The target is a DUF1902 domain-containing protein.

Target sequence: MFKPSVLKFANPFNVEVCHDQEENVWVAQCDDLGLVTEAETYEELTERVWEIAPDLFEMNGFIGNPARIRLSFTQEQSYQDRIAL

Starting nanobody, numbered sequentially rather than by an antibody scheme: QVQLQESGGGLVQPGSSLRLSCAASGFLFDFYAMHWVRQAPGKGPEWVSIINAKGSKTNYATSVKGRFSISRDNPSKTLYLQMNSLRPEDSAVYYCARQRPGYNFNNVGLESLDYRGQGTQVTVSS

The predicted pose of the binder on its target:
């Protein structure tokens, strides 16, 4: 007899963020959600990510309430990346 | 600017293997899911395969599943397609393509792609 597991606090999904210098856009990706998106500003990017992440949570078959997902946004910068902005 | 350059095609006999390569530049390659698409003369494009940004998830069209293998090497910004047990119906120009931002990994199809290369010709003839 199969019982569904009770959803516990999970680690947030990690959303990697970078600025694409050649395309002049901010890019976000999260492999666990199958998410890739872009926007002109970082603020717009985070809004876009939150618009689509709950749907992707369901589409990827995760068990739990999509309204309770947690996202961690991470960006690695180098000195060269910083001065190019 | 986004650039994708396919190579490795050729003329082979049925049952042969080929390995296609796609060199990527001009975008954050390791952030994007990548695809292979093919187009035979006089036909519409056909989606072949997808690999996620990390290379840990793949999927294939039913016509090639079990025979083709997609892979990527993110340090060298290169996408690959290993094609085994080739058949005459696999003859086509093969394109690598980038996943369009805003589309998810599970929505495979031509509308989920934004850029492709010039293609490499694969011909399988008896």
């Amino acid at each position: 007899m199969f019982k569904p597991s009770v959803l516990k606090f999970a680690n947030p999904f990690n959303v990697e963020v970078c600025h694409d210098q050649e395309e002049n856009v901010w890019v976000a990706q999260c492999d666990d959600l199958g998410l890739v998106t872009e926007a002109e500003t970082y603020e717009e990017l985070t809004e876009r990510v939150w618009e689509i992440a709950p749907d992707l949570f369901e589409m990827n078959g995760f068990i739990g309430n999509p309204a309770r997902i947690r996202l961690s946004f991470t960006q690695e910068q180098s000195y060269q990346d910083r001065i190019a902005l | 600017q986004v650039q994708l350059q396919e190579s490795g095609g050729g003329l082979v006999q049925p049952g042969s293997s080929l390995r296609l390569s796609c060199a990527a530049s001009g975008f954050l390659f390791d952030f994007y899911a990548m695809h292979w698409v093919r187009q035979a003369p006089g036909k519409g494009p056909e989606w072949v395969s997808i690999i996620n940004a990390k290379g840990s998830k793949t999927n294939y069209a039913t016509s090639v599943k079990g025979r083709f293998s997609i892979s990527r090497d993110n340090p060298s910004k290169t996408l690959y397609l290993q094609m085994n047990s080739l058949r005459p119906e696999d003859s086509a120009v093969y394109y690598c393509a980038r996943q369009r931002p805003g589309y998810n990994f599970n929505n495979v199809g031509l509308e989920s792609l934004d850029y492709r290369g010039q293609g490499t010709q694969v011909t399988v003839s008896s």

The structures and binding effects described here, however plausible, are computed rather than measured.

## Round 1: Lys54Val

Lys54Val, in the binder's CDR2, lowers predicted affinity. A long, positively charged side chain becomes a short, branched hydrophobic one, but neither design can be placed reliably on the target, so contacts cannot explain the loss.

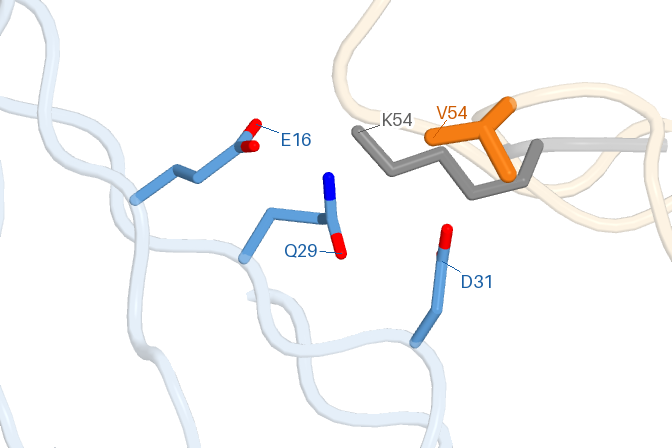
Lys54Val with target Glu16, Gln29 and Asp31, showing the old side chain in gray, the new one in orange and target residues in blue. Each close-up shows one of several predicted models, with close polar atoms joined by dashes; some don't hold up in repeat predictions, and the text doesn't count them.

## Round 2: Leu28Ala, Asn104Asp, Phe105Leu

Combining Leu28Ala in CDR1 with Asn104Asp and Phe105Leu in CDR3 is expected to hurt. These substitutions trim hydrophobic side chains and add a negative charge, again without a dependable binding geometry to interpret.

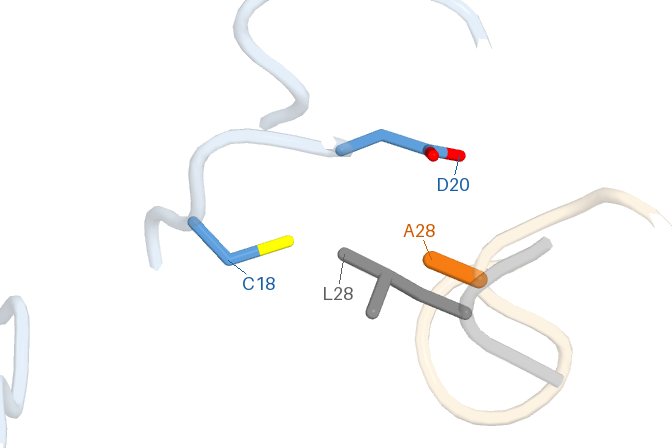
Leu28Ala with target Cys18 and Asp20.

## Round 3: Asn106Gly, Asn107Asp

With Asn106Gly and Asn107Asp, predicted affinity is lower. Glycine can loosen CDR3 and aspartate makes it more acidic, but the binder's placement remains too uncertain to suggest a cause.

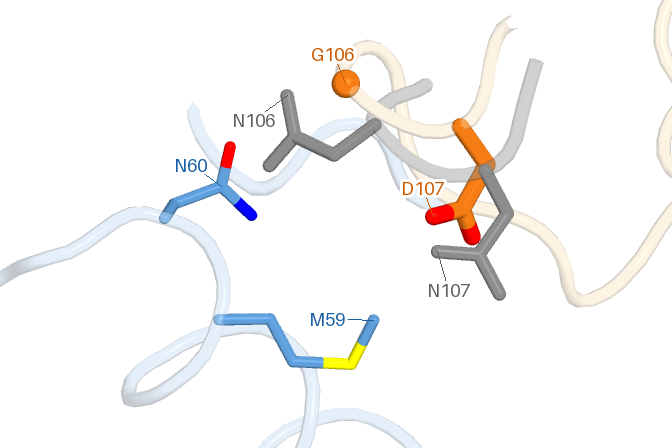
Asn106Gly and Asn107Asp with target Met59 and Asn60.

## Round 4: Phe31Trp, Tyr32Leu, Gly102Ser

Phe31Trp and Tyr32Leu in CDR1, together with Gly102Ser in CDR3, are expected to hurt. No trustworthy complex emerges to show why, and the starting design remains the parent.

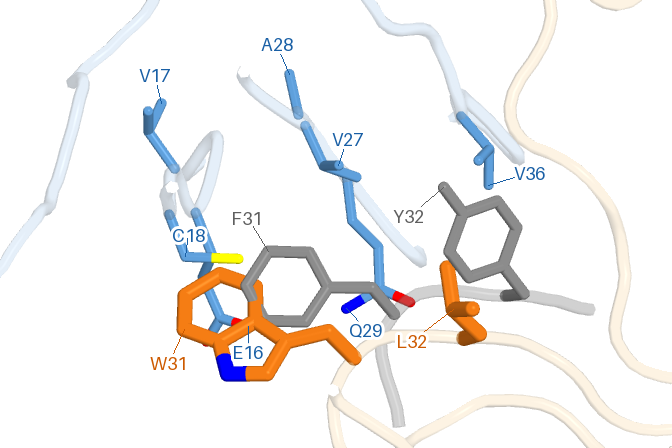
Phe31Trp and Tyr32Leu with target Cys18, Val27, Gln29 and Val36.

## Round 5: Tyr32Arg, Ala33Gln, Asn106Gln

Tyr32Arg and Ala33Gln in CDR1, with Asn106Gln in CDR3, give much higher predicted affinity, and the binder now docks in a defined way. Its Arg32 forms salt bridges with target Glu23 and Glu38 and rests against Val27. Binder Gln33 lies against target Val36, while Gln106 only grazes target Asn60.

Arginine plausibly suits this acidic patch by supplying a positive charge that tyrosine lacks, although its contribution is not isolated. All three substitutions carry forward.

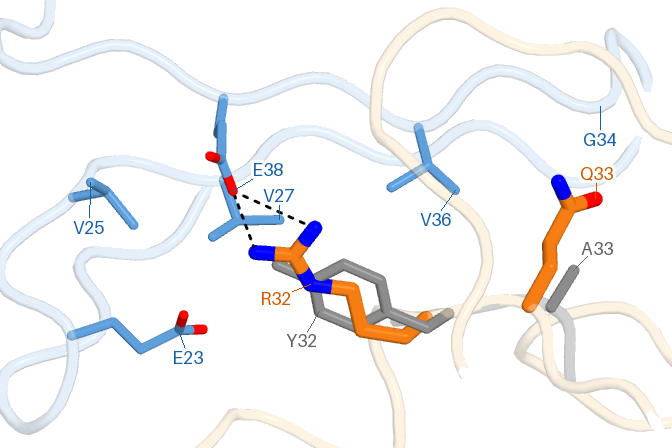
Tyr32Arg and Ala33Gln with target Glu23, Val27, Val36 and Glu38.

## Round 6: Phe31Ser, Arg32Trp

The CDR1 pair Phe31Ser and Arg32Trp is expected to hurt greatly. In the parent, Phe31 covers target strand residues Glu16, Val17, Cys18, Val27 and Gln29, while Arg32 pairs with target Glu23 and Glu38. The variant has no reliable placement, which could reflect losing the ring at 31, the charge at 32 or both.

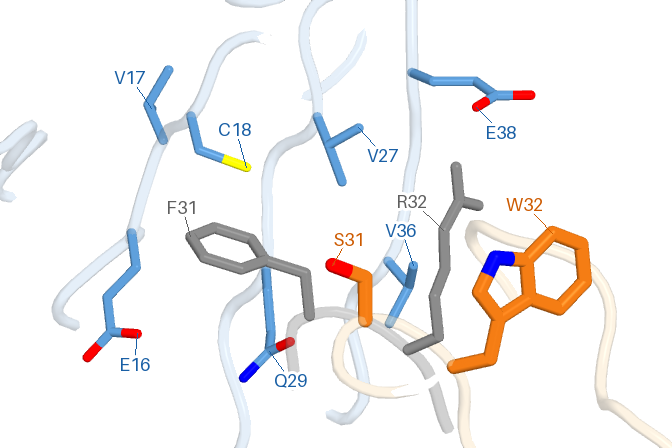
Phe31Ser and Arg32Trp with target Cys18, Val27, Gln29 and Glu38.

## Round 7: Asn52Ser

Asn52Ser alone, in CDR2, makes predicted affinity much higher. Asparagine merely rests against the target's helical residue Asp31, whereas serine hydrogen-bonds to it. The backbones of binder Gly55 and Ser56 now bond to Asp31 too, and binder Lys54 meets target Gln29.

The smaller side chain probably lets CDR2 close around the carboxylate. That appears to outweigh losses in CDR3, where Pro101 leaves target Thr37 and Gly102 loses its backbone hydrogen bond with target Val36. This design becomes the parent.

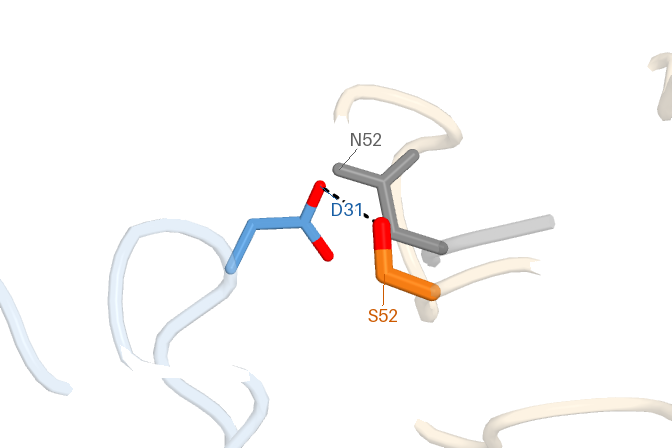
Asn52Ser with target Asp31.

## Round 8: Phe31Ile

With Phe31Ile in CDR1, predicted affinity is much lower. Phenylalanine spreads across the target strands around Cys18 and Val27, but the isoleucine variant cannot be docked with confidence. Hydrophobicity alone seems insufficient here, and the size and flat shape of the phenyl ring probably matter.

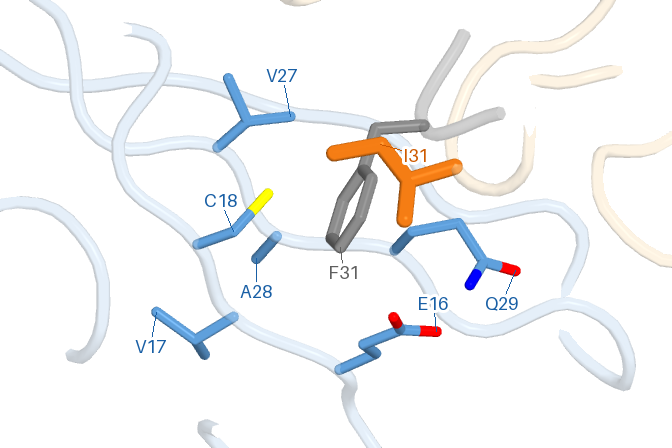
Phe31Ile with target Glu16, Val17, Cys18, Val27 and Gln29.

## Round 9: Ser52Asp

Ser52Asp in CDR2 is expected to hurt badly. It replaces the hydrogen bond to target Asp31 with a close approach between negative charges. Binder Gly55 and Ser56 lose their backbone bonds to Asp31, and Lys54 leaves target Gln29, consistent with repulsion displacing the loop. New hydrogen bonds from binder Lys57 and Gly102 to the target backbone do not compensate, so Ser52 stays.

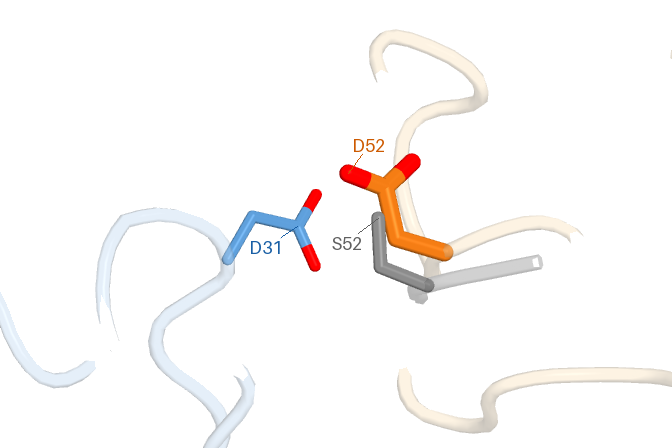
Ser52Asp with target Asp31.

## Round 10: Gly55Ser, Asn104Pro

Together, Gly55Ser in CDR2 and Asn104Pro in CDR3 are expected to help. Ser55 keeps glycine's backbone bond to target Asp31. Pro104 retains asparagine's contact with target Leu56 and also reaches Met59, putting a nonpolar ring against a hydrophobic helical surface.

Elsewhere in CDR3, Pro101 regains target Thr37, Gly102 restores its backbone bond with target Val36, and Gln106 hydrogen-bonds to target Asn60. Proline may steady the loop, though neither substitution is tested alone. Both enter the parent.

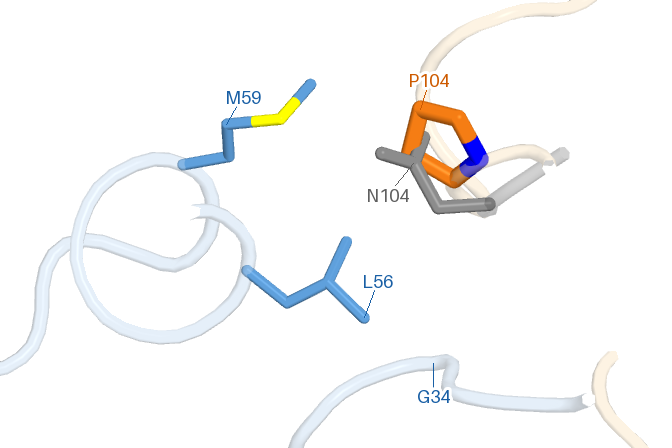
Asn104Pro with target Gly34, Leu56 and Met59.

## Round 11: Phe27Lys, Leu28Tyr

Phe27Lys and Leu28Tyr in CDR1 sharply lower predicted affinity. Phe27 lies against the target's loop residue Glu23, whereas lysine only brushes Glu22. Tyr28 still contacts target Cys18 and Asp20, but trades leucine's backbone bond to Asp20 for a bond to the His19 backbone.

Binder Arg32 gains a salt bridge to target Asp20 while leaving Val27. Extra positive charge near an acidic loop apparently cannot make up for the disturbed packing.

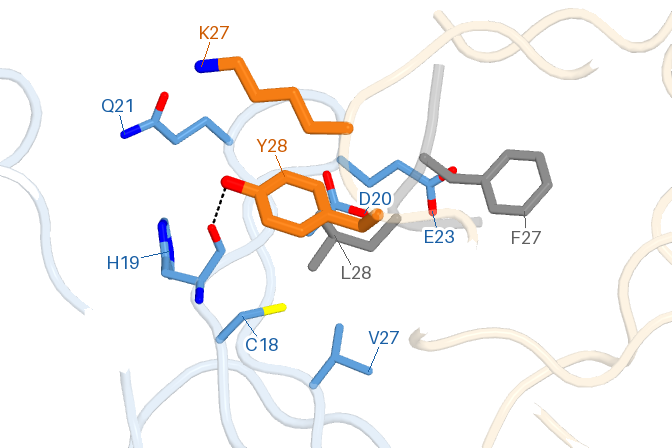
Phe27Lys and Leu28Tyr with target Cys18, His19, Asp20 and Glu23.

## Round 12: Phe27Asn

On its own, Phe27Asn is expected to hurt greatly. Asparagine contacts target Glu22 instead of Glu23. Binder Leu28 loses its backbone bond to target Asp20, and Arg32 loses both its salt bridge with target Glu23 and its contact with Val27. This spreading damage suggests that the parent's ring positions its CDR1 neighbors.

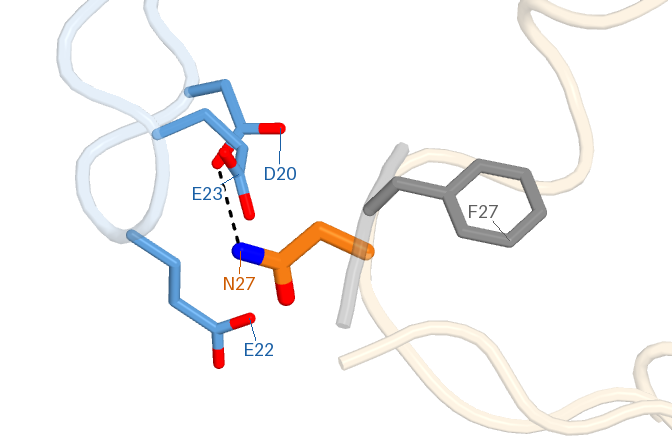
Phe27Asn with target Asp20, Glu22 and Glu23.

## Round 13: Leu28Asn, Phe105Tyr, Gln106Pro

Leu28Asn in CDR1, with Phe105Tyr and Gln106Pro in CDR3, gives much lower predicted affinity. Asn28 preserves leucine's contacts, and position 105 stays peripheral, skimming target Met59 instead of Gly34. Pro106 loses glutamine's hydrogen bond to target Asn60 and most of its contact with Met59, while binder Lys57 leaves target Gly34. A looser hold on the helix may contribute, as may greater polarity at position 28.

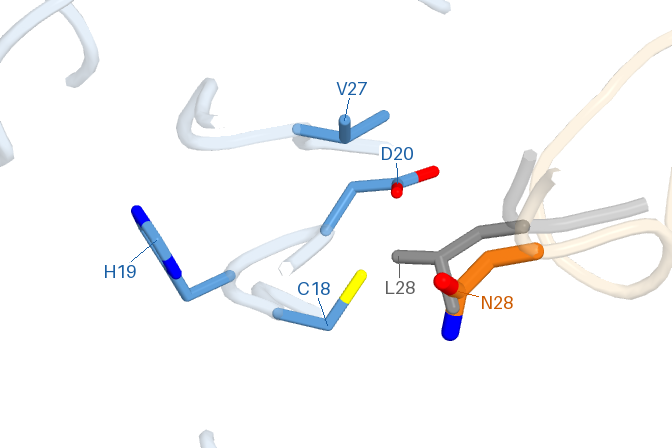
Leu28Asn with target Cys18, His19, Asp20 and Val27.

## Round 14: Ser52Gly, Lys54Phe

In CDR2, Ser52Gly and Lys54Phe are expected to hurt severely. The parent's Ser52 hydrogen-bonds to target Asp31, and its Lys54 forms a salt bridge with target Glu16 while contacting Gln29 and Asp31. The variant has no dependable docking geometry, plausibly because it lacks the hydroxyl, the charge or both.

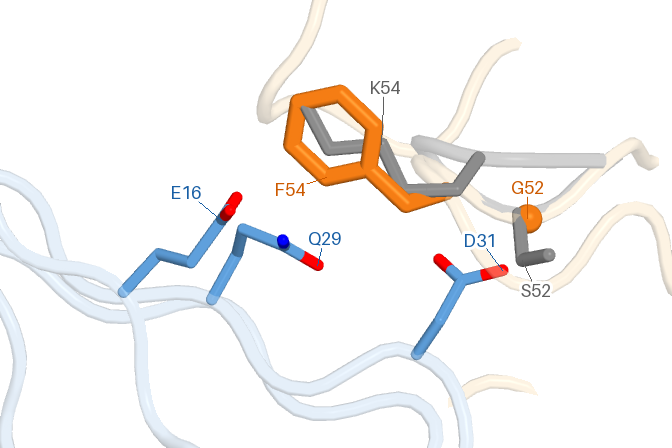
Ser52Gly and Lys54Phe laid onto the parent's pose, with target Glu16, Gln29 and Asp31.

## Round 15: Lys57Ser, Pro104Trp

With Lys57Ser in CDR2 and Pro104Trp in CDR3, predicted affinity is lower. Lysine hydrogen-bonds to target Asn60 and the backbone of Asp32, while the shorter serine makes no lasting contact. Trp104 keeps target Leu56 but exchanges Met59 for Ile52, and binder Pro101 and Gly102 lose their respective interactions with target Thr37 and Val36. Either lost reach or added bulk could be responsible.

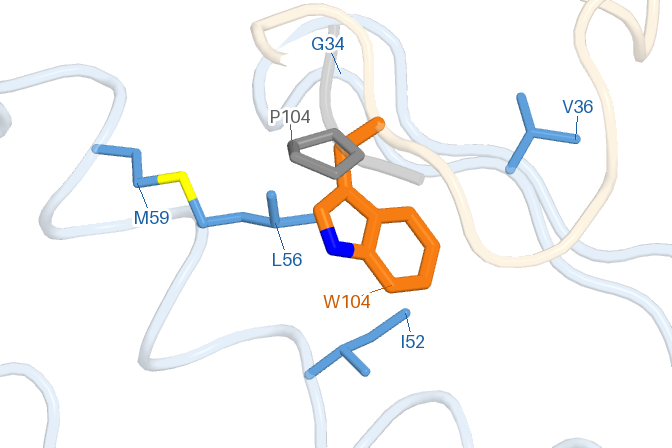
Pro104Trp with target Val36, Ile52, Leu56 and Met59.

## Round 16: Phe27Ile

Phe27Ile in CDR1 leaves predicted affinity much lower. Isoleucine gives up target Glu23 and scarcely reaches Glu22. Binder Leu28 again loses its backbone bond to target Asp20, and a new salt bridge from Arg32 to that aspartate does not rescue the design. Since polar and aliphatic replacements both fare poorly, the aromatic ring probably matters.

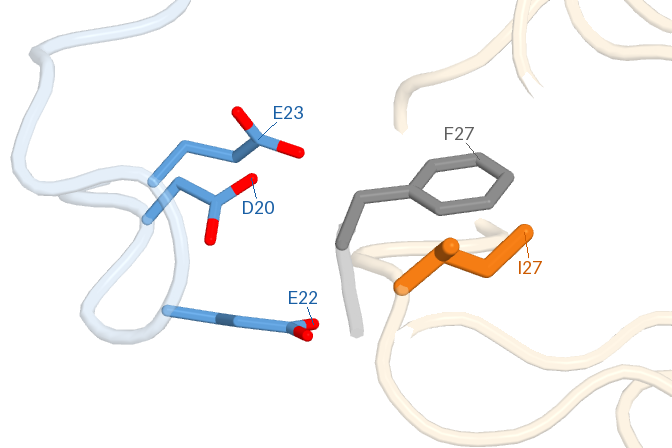
Phe27Ile with target Asp20, Glu22 and Glu23.

## Round 17: Phe27Lys, Phe31His, Phe105Ser

Phe27Lys and Phe31His in CDR1, plus Phe105Ser in CDR3, are expected to hurt greatly. The variant cannot be placed reliably. The parent's Phe105 only grazes target Gly34, so the likelier causes are the lost phenyl rings against target Glu23 and the strands around Val27, though the effects are not separated.

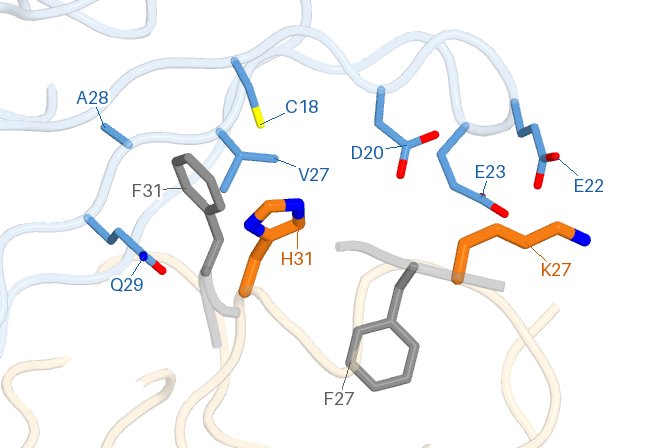
Phe27Lys and Phe31His with target Cys18, Glu23, Val27 and Gln29.

## Round 18: Ser52Tyr, Ser56Tyr

Ser52Tyr and Ser56Tyr in CDR2 lower predicted affinity by a wide margin. Both serines hydrogen-bond to target Asp31, and neither tyrosine does: Tyr52 leans on Asp31 and Gly34, while Tyr56 hardly meets Asp31. Binder Lys57 also loses target Asp32. Tyrosine retains a hydroxyl, but its ring probably holds that group too far out for this tight loop.

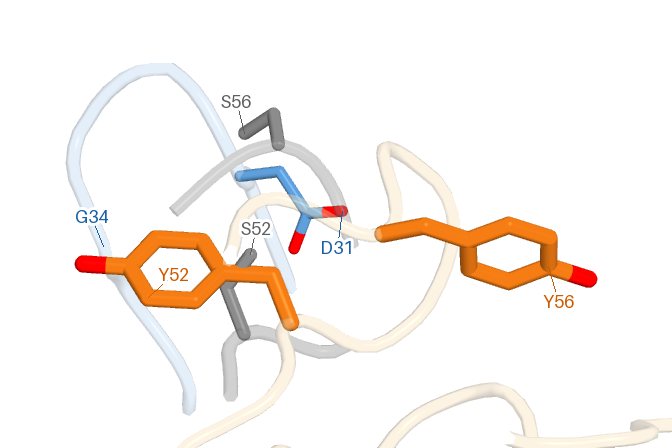
Ser52Tyr and Ser56Tyr with target Asp31 and Gly34.

## Round 19: Lys57Leu, Pro101Tyr

Pairing Lys57Leu in CDR2 with Pro101Tyr in CDR3 is expected to hurt. Where proline contacts target Thr37 and Glu38, Tyr101 hydrogen-bonds to Asp20 and spreads over Glu23, Val27, Val36 and Glu38. Binder Arg32 and Arg98 also gain salt bridges.

However, Leu57 replaces lysine's hydrogen bonds with glancing contacts. Binder Phe27 leaves target Glu23, and Leu28 loses target Cys18 and its backbone bond to Asp20. The new interactions apparently do not repay those lost, and the parent is retained.

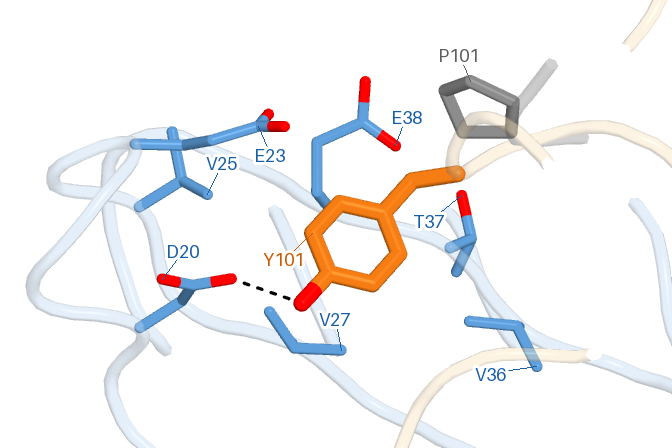
Pro101Tyr with target Asp20, Glu23, Val27, Val36, Thr37 and Glu38.

## What this target wants

The best design is the parent from round 10, carrying Tyr32Arg, Ala33Gln, Asn52Ser, Gly55Ser, Asn104Pro and Asn106Gln. Its predicted affinity is much higher than the starting design's, and its interface is modelled with confidence.

Final sequence: QVQLQESGGGLVQPGSSLRLSCAASGFLFDFRQMHWVRQAPGKGPEWVSIISAKSSKTNYATSVKGRFSISRDNPSKTLYLQMNSLRPEDSAVYYCARQRPGYPFQNVGLESLDYRGQGTQVTVSS

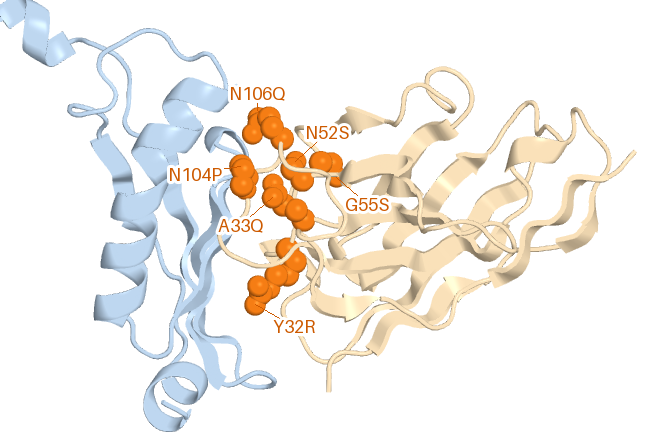
The final complex, with the target in pale blue, the binder in pale orange and side chains that differ from the start as orange spheres.

In CDR1, the predictions favor phenylalanine at 27 against target Glu23 and at 31 across the target strands, each supported by single substitutions. They also favor a positive Arg32 paired with target Glu23 and Glu38, alongside Leu28 and Gln33, although these positions are only varied in combinations.

In CDR2, they favor a small hydrogen-bond donor, serine, at 52, which joins Ser56 and the loop's backbone in surrounding target Asp31. Long, positive lysines at 54 and 57 appear useful, the first reaching target Glu16 and the second Asp32 and Asn60.

In CDR3, the favored arrangement pairs the Gly102 backbone with target Val36 and sets compact Pro104 and polar Gln106 against the target helix at Leu56, Met59 and Asn60. This evidence also comes from combined substitutions.

The predictions argue against replacing either CDR1 phenylalanine, putting negative charge or bulky rings beside target Asp31, and gaining new contacts at the cost of established packing and backbone hydrogen bonds.